Substitutions in a nanobody designed against acylphosphatase

Target sequence, acylphosphatase: MERVTAVARGRVQGVGYRYYVSECAHATGIHGWVKNEPDGTVRIVAESSPAALDDFIRLAHARNDPVIRVDEITVEKGQATGEFHGFRVSW

Starting nanobody (VHH) sequence: QLQLVESGGGLVQAGGSLRLSCTASGSAYAMGWFRQGPGKEREFVAYIIISSGVTYYADSVKGRFTISRDNAKNTLYLQMNSLKSEDTAVYYCAAQRFVRLELDTVWGKGTRVTVSS

Structure prediction before any mutation:
């Protein structure tokens, strides 16, 4: 059980990316949240097994999406707290 | 396999209106419209998140085009008003879903819209 804090950069705000990330989380069984930041980035906090988190981050790149363009995702790993019980799109 | 069938394209004079339809054979988490004009790349037009109903529009069509969906008929609509010659394009329906941890984007064959001045 690990925690990932990720920051996505690119055309990621105003294009449905947070909802796309929520779908990625449901597909991989991830708990946590996603939020737009004032600097134009999207912050993601996710907890799960290392394997599920790897799949989740791969999907979060949104490759082959015709609208979303993710140029970079910066990932920091840490210890899971177990505090999340679902995946929430935050405003 | 998910299939998308567009209809409603045609010839219309500038300032006129058309309504495009796209019927899906299955479910998706998001659907949208893209277009490709003569000699141009395919570009985003409008998009809707199925579960939330949240919509997104390209700047060039805001205020003139409206995307909507009839969940019972699994049909996506694009209402196009105040049409301009630069709206001339083949319009494609697109749908997105996950299949076993893979992103699957499905495209329709397209419907042609021609706007005469």
């Amino acid at each position: 059980m690990e925690r990932v804090t990720a920051v996505a950069r690119g055309r990621v705000q105003g294009v449905g990316y947070r909802y796309y990330v929520s779908e990625c989380a449901h597909a991989t069984g991830i708990h946590g949240w996603v939020k737009n930041e004032p600097d134009g980035t999207v912050r993601i906090v996710a907890e799960s097994s290392p394997a599920a988190l790897d799949d989740f981050i791969r999907l979060a790149h949104a490759r082959n999406d015709p609208v979303i363009r993710v140029d970079e995702i910066t990932v920091e790993k840490g210890q899971a707290t177990g505090e999340f019980h679902g995946f929430r799109v935050s405003w | 396999q998910l299939q998308l069938v567009e209809s409603g394209g045609g010839l219309v004079q500038a300032g006129g209106s058309l309504r495009l339809s796209c019927t899906a054979s299955g479910s998706a988490y998001a659907m949208g419209w893209f277009r490709q004009g003569p000699g141009k790349e395919r570009e985003f037009v409008a998009y809707i998140i199925i579960s939330s109903g949240v919509t997104y529009y390209a700047d060039s069509v805001k205020g003139r085009f409206t995307i909507s969906r009839d969940n019972a008929k699994n049909t996506l609509y694009l209402q196009m008003n105040s049409l301009k010659s630069e709206d001339t394009a083949v319009y494609y329906c697109a749908a997105q879903r996950f299949v076993r941890l893979e992103l699957d984007t499905v495209w329709g064959k397209g419907t042609r819209v021609t706007v005469s001045s």

The site on the target spans a helix carrying Tyr19, Tyr20, Glu23, Cys24, Ala27 and Thr28, another carrying Arg58 and Leu59, and the loops Gly14 to Gly16 and Ala62 to Val67. Numbering runs sequentially along each chain rather than by an antibody scheme.

All structures and binding outcomes here are computed predictions, with nothing measured experimentally. Each mutant is made from, and compared with, the best design so far, called the template. Substitutions are always in the binder.

Q: The binder's Gln96 forms a hydrogen bond with Asp65 in a target loop. What does Gln96Ser do?

A: The mutant is predicted to bind more weakly, so Gln96 stays. The serine cannot be placed reliably, but it is probably too short to reach Asp65 as glutamine does.

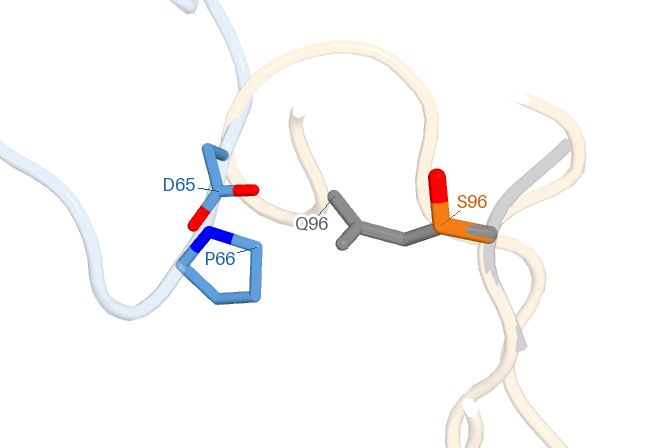
Gln96Ser laid onto the template's pose near target Asp65 and Pro66, with the old side chain gray, the new one orange and target residues blue. Throughout, dashed lines are the polar contacts of just the one model drawn; the text follows the consensus of the predictions, so the two can differ.

Q: Val54 rests against the target's Tyr19. How does Val54His fare?

A: Predicted binding is about the same, and the template keeps valine. Histidine still packs against Tyr19 and adds a hydrogen bond to it, which may only repay the cost of drawing polar groups out of water.

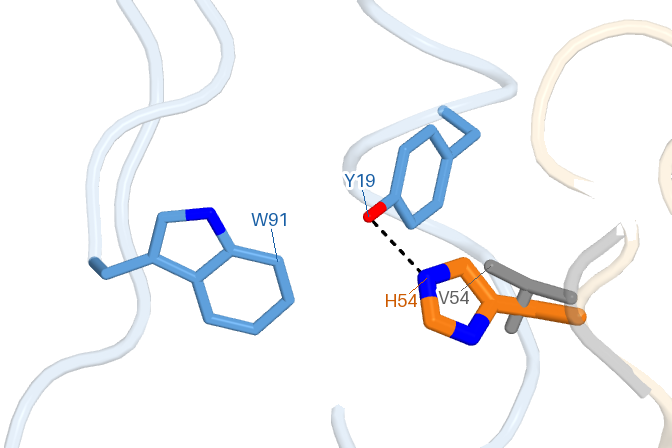
Val54His with target Tyr19 and Trp91.

Q: Ser52 only grazes the same target tyrosine. What happens with Ser52Asn?

A: The substitution is predicted to be harmless but no help, and it is not kept. The asparagine's position is uncertain; another small polar residue may simply offer Tyr19 nothing new.

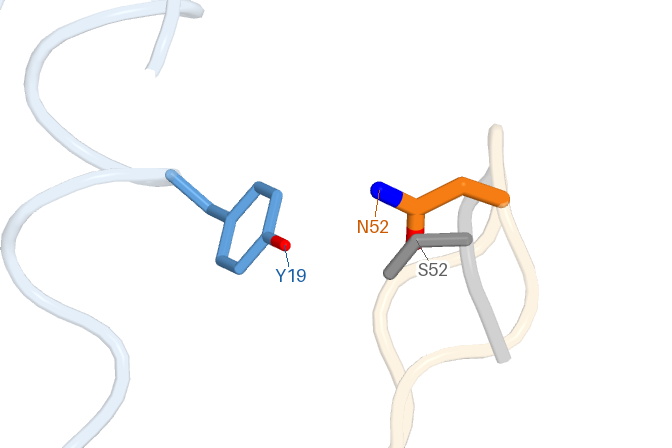
Ser52Asn with target Tyr19.

Q: Phe98 lies against Tyr20, Glu23, Cys24 and Leu59 on the target's helices. What is the effect of Phe98Tyr?

A: It is predicted to diminish binding and is dropped. No dependable pose emerges, though the added hydroxyl plausibly fits poorly in a confined, largely nonpolar pocket.

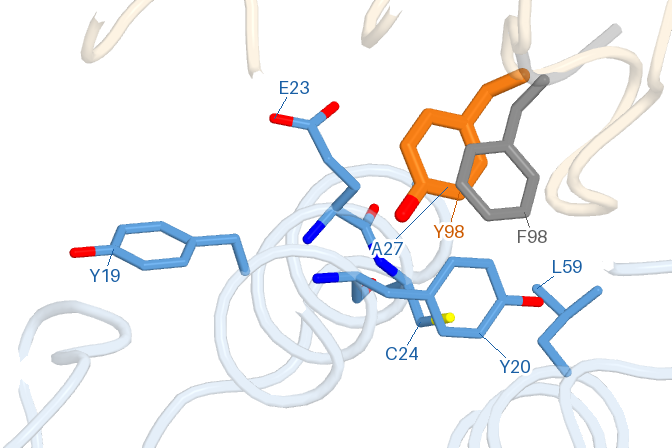
Phe98Tyr laid onto the template's pose, with target Tyr20, Glu23, Cys24 and Leu59.

Q: Leu101 touches the target's Ala27 and Thr28, while its backbone hydrogen-bonds to Arg58. How does Leu101Ile compare?

A: It underperforms in silico, so leucine remains. The new contacts cannot be assigned with confidence. Since these isomers are similarly hydrophobic, shape is the likely cause: isoleucine branches closer to the backbone.

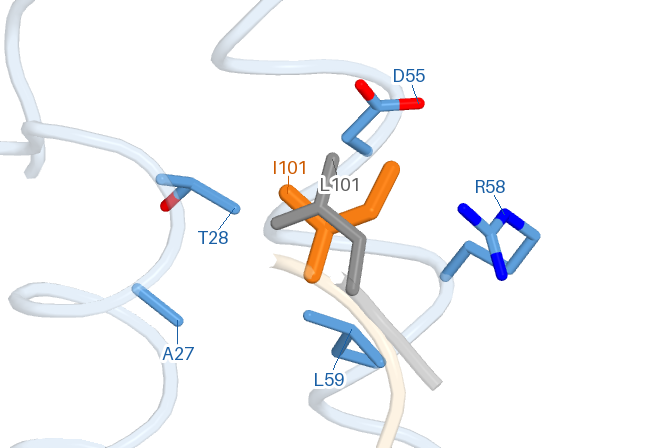
Leu101Ile with target Ala27, Thr28, Asp55, Arg58 and Leu59.

Q: What does Phe98Ile do where the ring meets target Tyr20, Glu23, Cys24 and Leu59?

A: This mutant is predicted to bind far more tightly and becomes the template. Isoleucine keeps those partners and adds Ala27. Nearby, the binder's Leu101 gains contact with target Asp55, and its Leu103 with target Ala62. A compact, branched side chain probably fits the pocket better than a ring, letting the surrounding binder loop settle against the target.

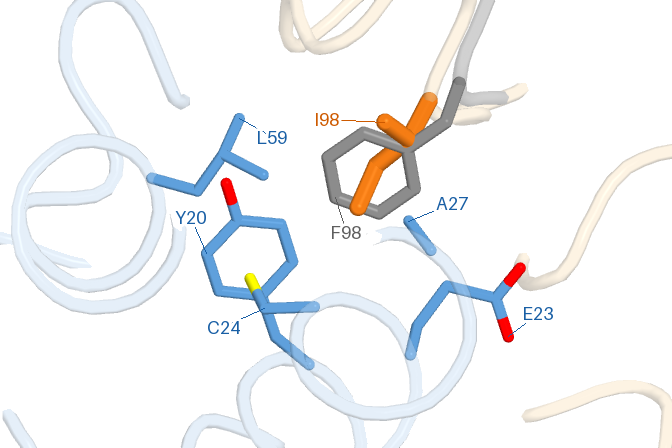
Phe98Ile with target Tyr20, Glu23, Cys24, Ala27 and Leu59.

Q: Gln96 hydrogen-bonds to the target's negatively charged Asp65. What comes of Gln96Arg?

A: Predicted binding hardly changes, and glutamine stays. Arginine forms a salt bridge with Asp65 and lies against it and Pro66. However, binder Ile98 loses target Ala27 and binder Leu101 loses target Asp55, so gains and losses may cancel.

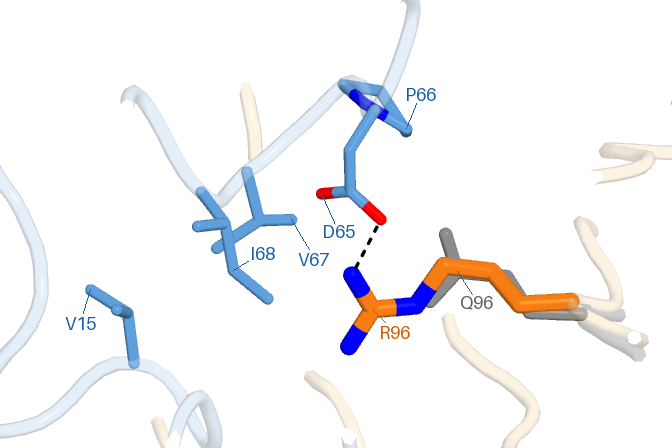
Gln96Arg with target Asp65, Pro66 and Val67.

Q: Ile98 sits among the target's Tyr20, Glu23, Cys24, Ala27 and Leu59. How does Ile98Arg fare?

A: Predicted binding is much weaker, and the template is unchanged. There is no reliable pose to inspect. Burying a charge among mostly nonpolar groups is probably costly, even with Glu23 close by.

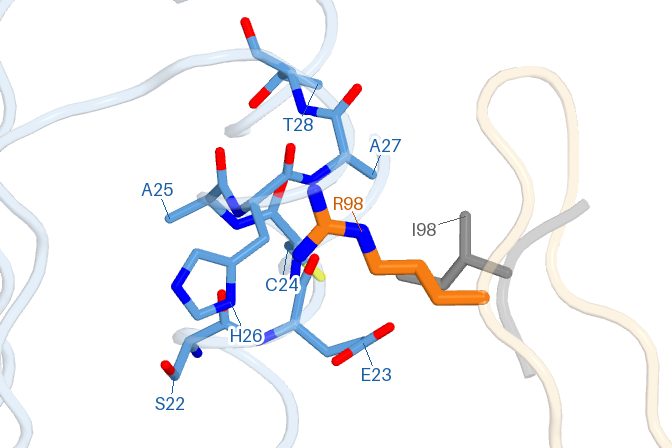
Ile98Arg laid onto the template's pose, with target residues Ser22 through Thr28.

Q: Ser52 makes only glancing contact with target Tyr19. What does Ser52Tyr do?

A: It is predicted to boost binding, and this mutant becomes the template. The new tyrosine packs against Tyr19. Its ring likely spans a gap that serine leaves open, supplying a broad surface that asparagine also lacks.

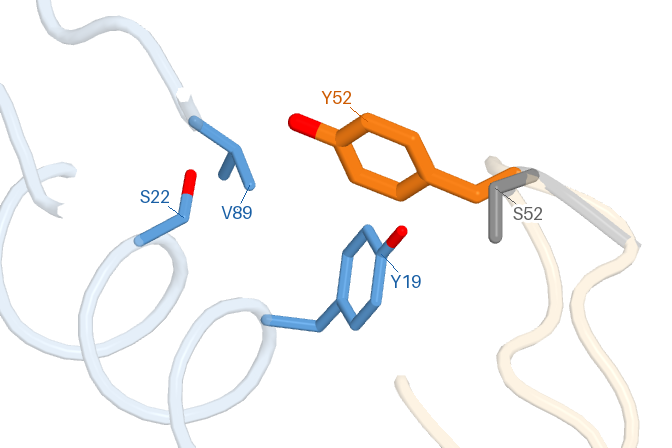
Ser52Tyr with target Tyr19, Ser22 and Val89.

Q: What happens when Gln96Tyr puts a ring in place of the amide that hydrogen-bonds to target Asp65?

A: The substitution is predicted to be harmful and is set aside. Tyrosine leans on the target's Pro66, but the bond to Asp65 is gone. Together with the serine result, this suggests that the polar link is worth more here than extra packing.

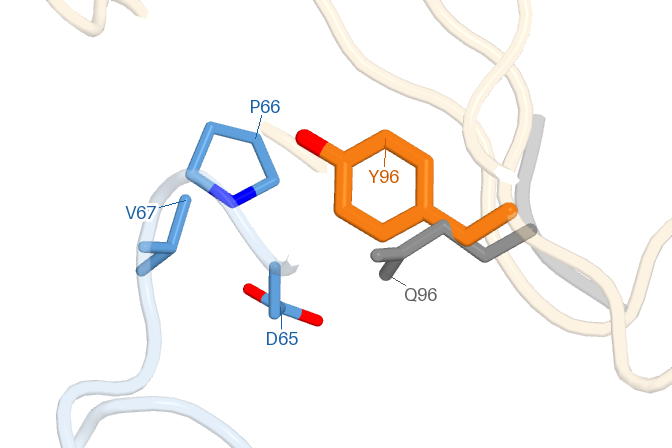
Gln96Tyr with target Asp65, Pro66 and Val67.

Q: The binder's Tyr29 lies against the target's Tyr20 and Glu23. How does Tyr29Arg compare?

A: The two are about level in silico, so Tyr29 stays. Arginine keeps both partners and forms a salt bridge with Glu23. Binder Ile49 gains packing with target Gly16, binder Tyr56 hydrogen-bonds to that glycine's backbone, and binder Tyr52 reaches Glu23, while Ile98 loses target Ala27. That loss, or the cost of stripping water from charges, may offset the additions.

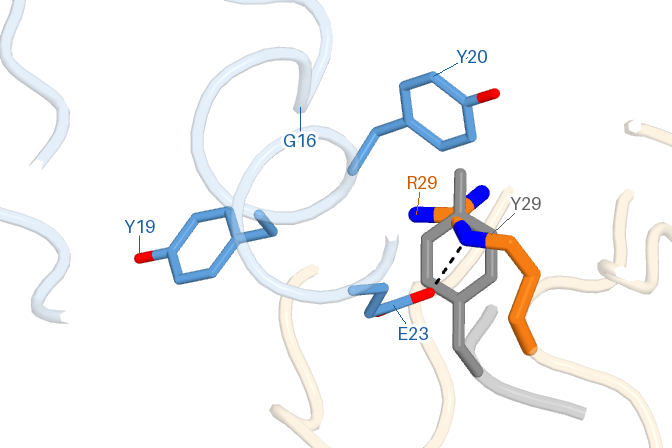
Tyr29Arg with target Gly16, Tyr19, Tyr20 and Glu23.

Q: Ile98 contacts target Tyr20, Glu23, Cys24, Ala27 and Leu59. What is the effect of Ile98Trp?

A: The mutant is predicted to bind far more weakly and is discarded. Tryptophan loses Tyr20 while keeping the others. Binder Leu101 loses its backbone bond to target Arg58, and binder Leu103 parts from target Ala62. The binder's Tyr29 trades packing against Tyr20 for a hydrogen bond to its backbone, and binder Tyr47 picks up target Val67. The bulky indole seems to push the neighboring binder loop out of place.

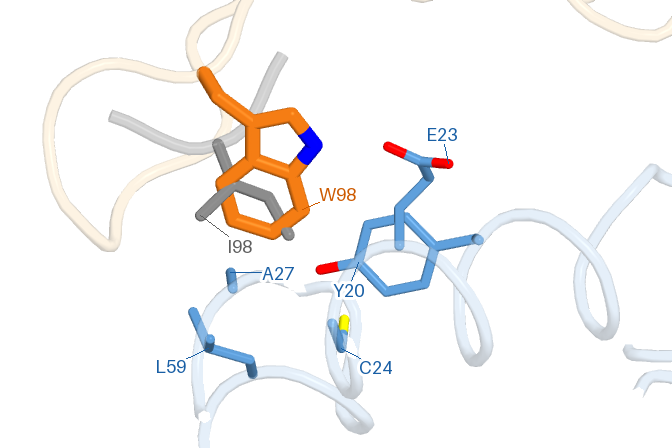
Ile98Trp with target Tyr20, Glu23, Cys24, Ala27 and Leu59.

Q: Tyr52 rests on the target's Tyr19. What does Tyr52Trp change?

A: Predicted binding is essentially unchanged, and tyrosine is retained. Tryptophan touches Tyr19 and also Val89 on a target strand, while binder Tyr56 gains a hydrogen bond to the backbone of target Gly16. Either ring apparently covers Tyr19 well enough.

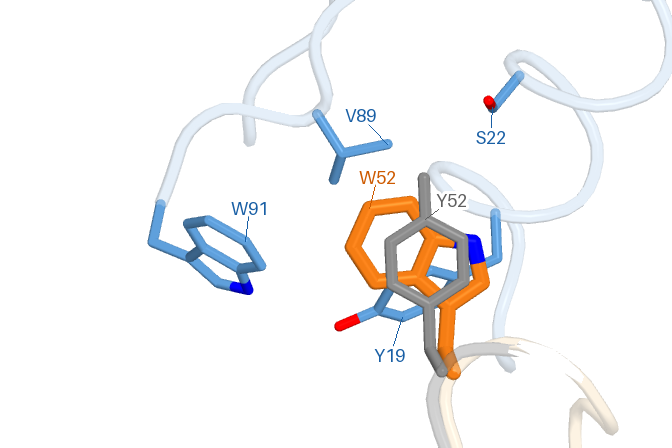
Tyr52Trp with target Tyr19, Ser22, Val89 and Trp91.

Q: How does Ile98Met fare in the pocket where isoleucine meets target Tyr20, Glu23, Cys24, Ala27 and Leu59?

A: It underperforms in silico, leaving Ile98 in place. Methionine loses Glu23 and Ala27. Binder Leu101 gains target Leu59, but binder Leu103 loses target Ala62. Hydrophobicity alone seems insufficient, with a flexible, unbranched chain likely filling the pocket less snugly.

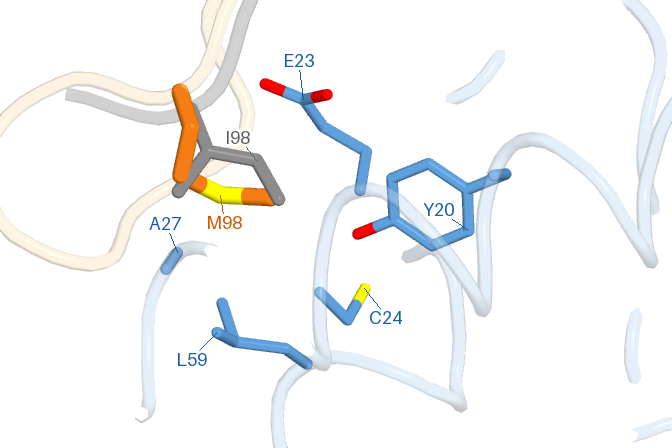
Ile98Met with target Tyr20, Glu23, Cys24, Ala27 and Leu59.

Q: In this template, Leu101 touches target Ala27 and Asp55 and bonds through its backbone to Arg58. What does Leu101Tyr do?

A: It is predicted to diminish binding sharply and is not kept. The backbone bond survives, but the side chain leaves Ala27 and Asp55 for Thr28. As with isoleucine here, the likely problem is departing from a shape that leucine matches closely.

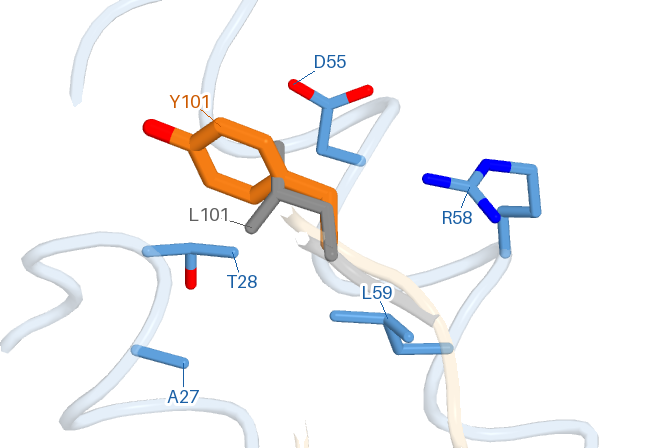
Leu101Tyr with target Ala27, Thr28, Asp55, Arg58 and Leu59.

Q: Tyr29 contacts target Tyr20 and Glu23. What happens with Tyr29Trp?

A: Predicted binding is weaker, so the template stands. Tryptophan keeps both partners and adds target Tyr19, and binder Tyr56 gains a hydrogen bond to the backbone of target Gly16. These contacts do not explain the decline.

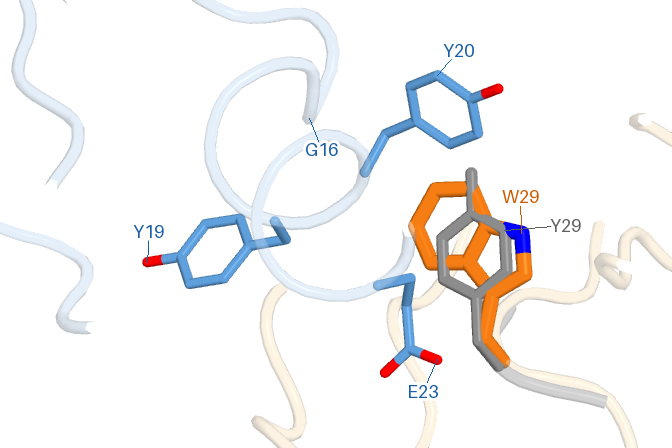
Tyr29Trp with target Gly16, Tyr19, Tyr20 and Glu23.

Q: Gln96 still hydrogen-bonds to target Asp65. How does Gln96Arg fare now that the template carries Tyr52?

A: Here it is predicted to be harmful, and glutamine remains. Arginine again forms the Asp65 salt bridge and packs against Asp65 and Pro66, now also bonding to the backbone of target Asn64. Binder Tyr56 gains a bond to the backbone of target Gly16, while binder Leu103 loses Asp65. In both templates arginine costs packing elsewhere, which may be why its charge brings no net benefit.

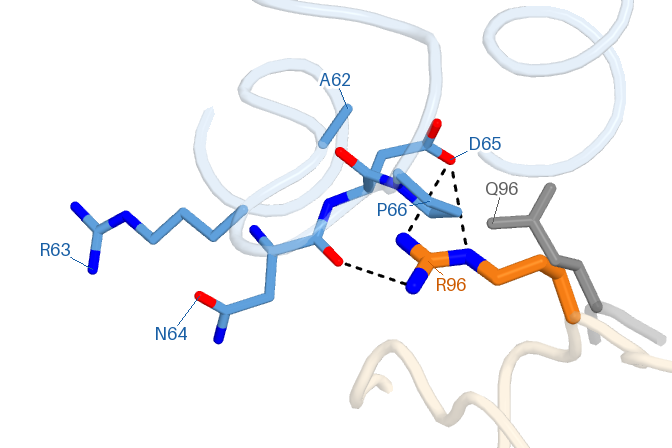
Gln96Arg with target residues Ala62 through Pro66.

Q: The binder's Tyr47 has no consistent contact with the target. What does Tyr47Gln do?

A: The mutant outperforms the template in silico and replaces it. Glutamine only brushes target Val15 and Gly16, while binder Tyr52 gains contact with target Val89. A slimmer side chain may let the binder seat better, but such small contact changes leave the cause uncertain.

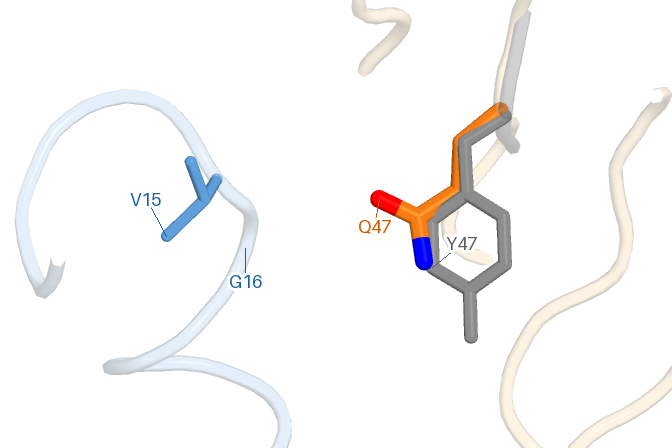
Tyr47Gln with target Val15 and Gly16.

The best design overall combines Tyr47Gln, Ser52Tyr and Phe98Ile, and is predicted to bind far more tightly than the starting nanobody.

Final sequence: QLQLVESGGGLVQAGGSLRLSCTASGSAYAMGWFRQGPGKEREFVAQIIISYGVTYYADSVKGRFTISRDNAKNTLYLQMNSLKSEDTAVYYCAAQRIVRLELDTVWGKGTRVTVSS

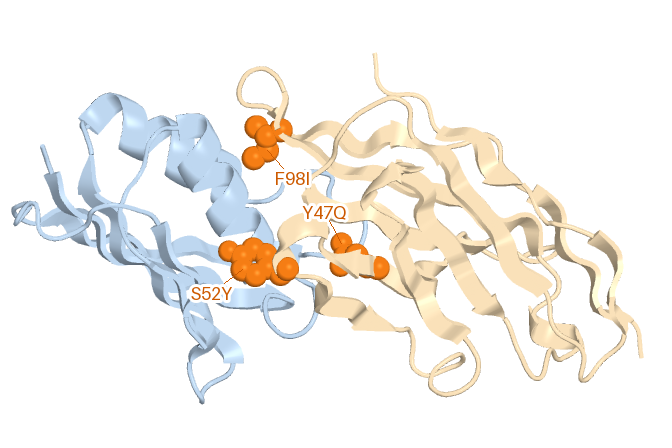
The whole final complex, with the target pale blue, the binder pale orange and the side chains that differ from the start as orange spheres.

Q: What does this target want from a binder?

A: The predictions favor closely fitting aliphatic side chains against the target's helices. Binder position 98 does best with isoleucine, set among target Tyr20, Glu23, Cys24, Ala27 and Leu59. Position 101 favors leucine, with its backbone bonded to target Arg58. Glutamine suits position 96, where it hydrogen-bonds to target Asp65. Position 52 favors an aromatic ring, tyrosine or tryptophan, against target Tyr19, and position 47 does better with glutamine than tyrosine. There is some freedom at 29, which accepts tyrosine or arginine, and at 54, which accepts valine or histidine.

Positions that are not varied complete the modelled interface. The binder's Phe34, Phe44, Thr105 and Trp107 cover the target's Pro66 and Val67 patch. Binder Ile49 meets target Tyr19, binder Tyr56 lies on target Gly14 and Gly16, binder Glu102 forms a salt bridge with target Arg58, and binder Leu103 touches target Tyr20, Ala62 and Asp65.

The predictions disfavor rings, arginine or methionine at 98, isoleucine or tyrosine at 101, serine or tyrosine at 96, and tryptophan at 29. Salt bridges added through arginine at 29 or 96 are neutral at best. Overall, they favor side chains that fit their own part of the site while preserving their neighbors' packing.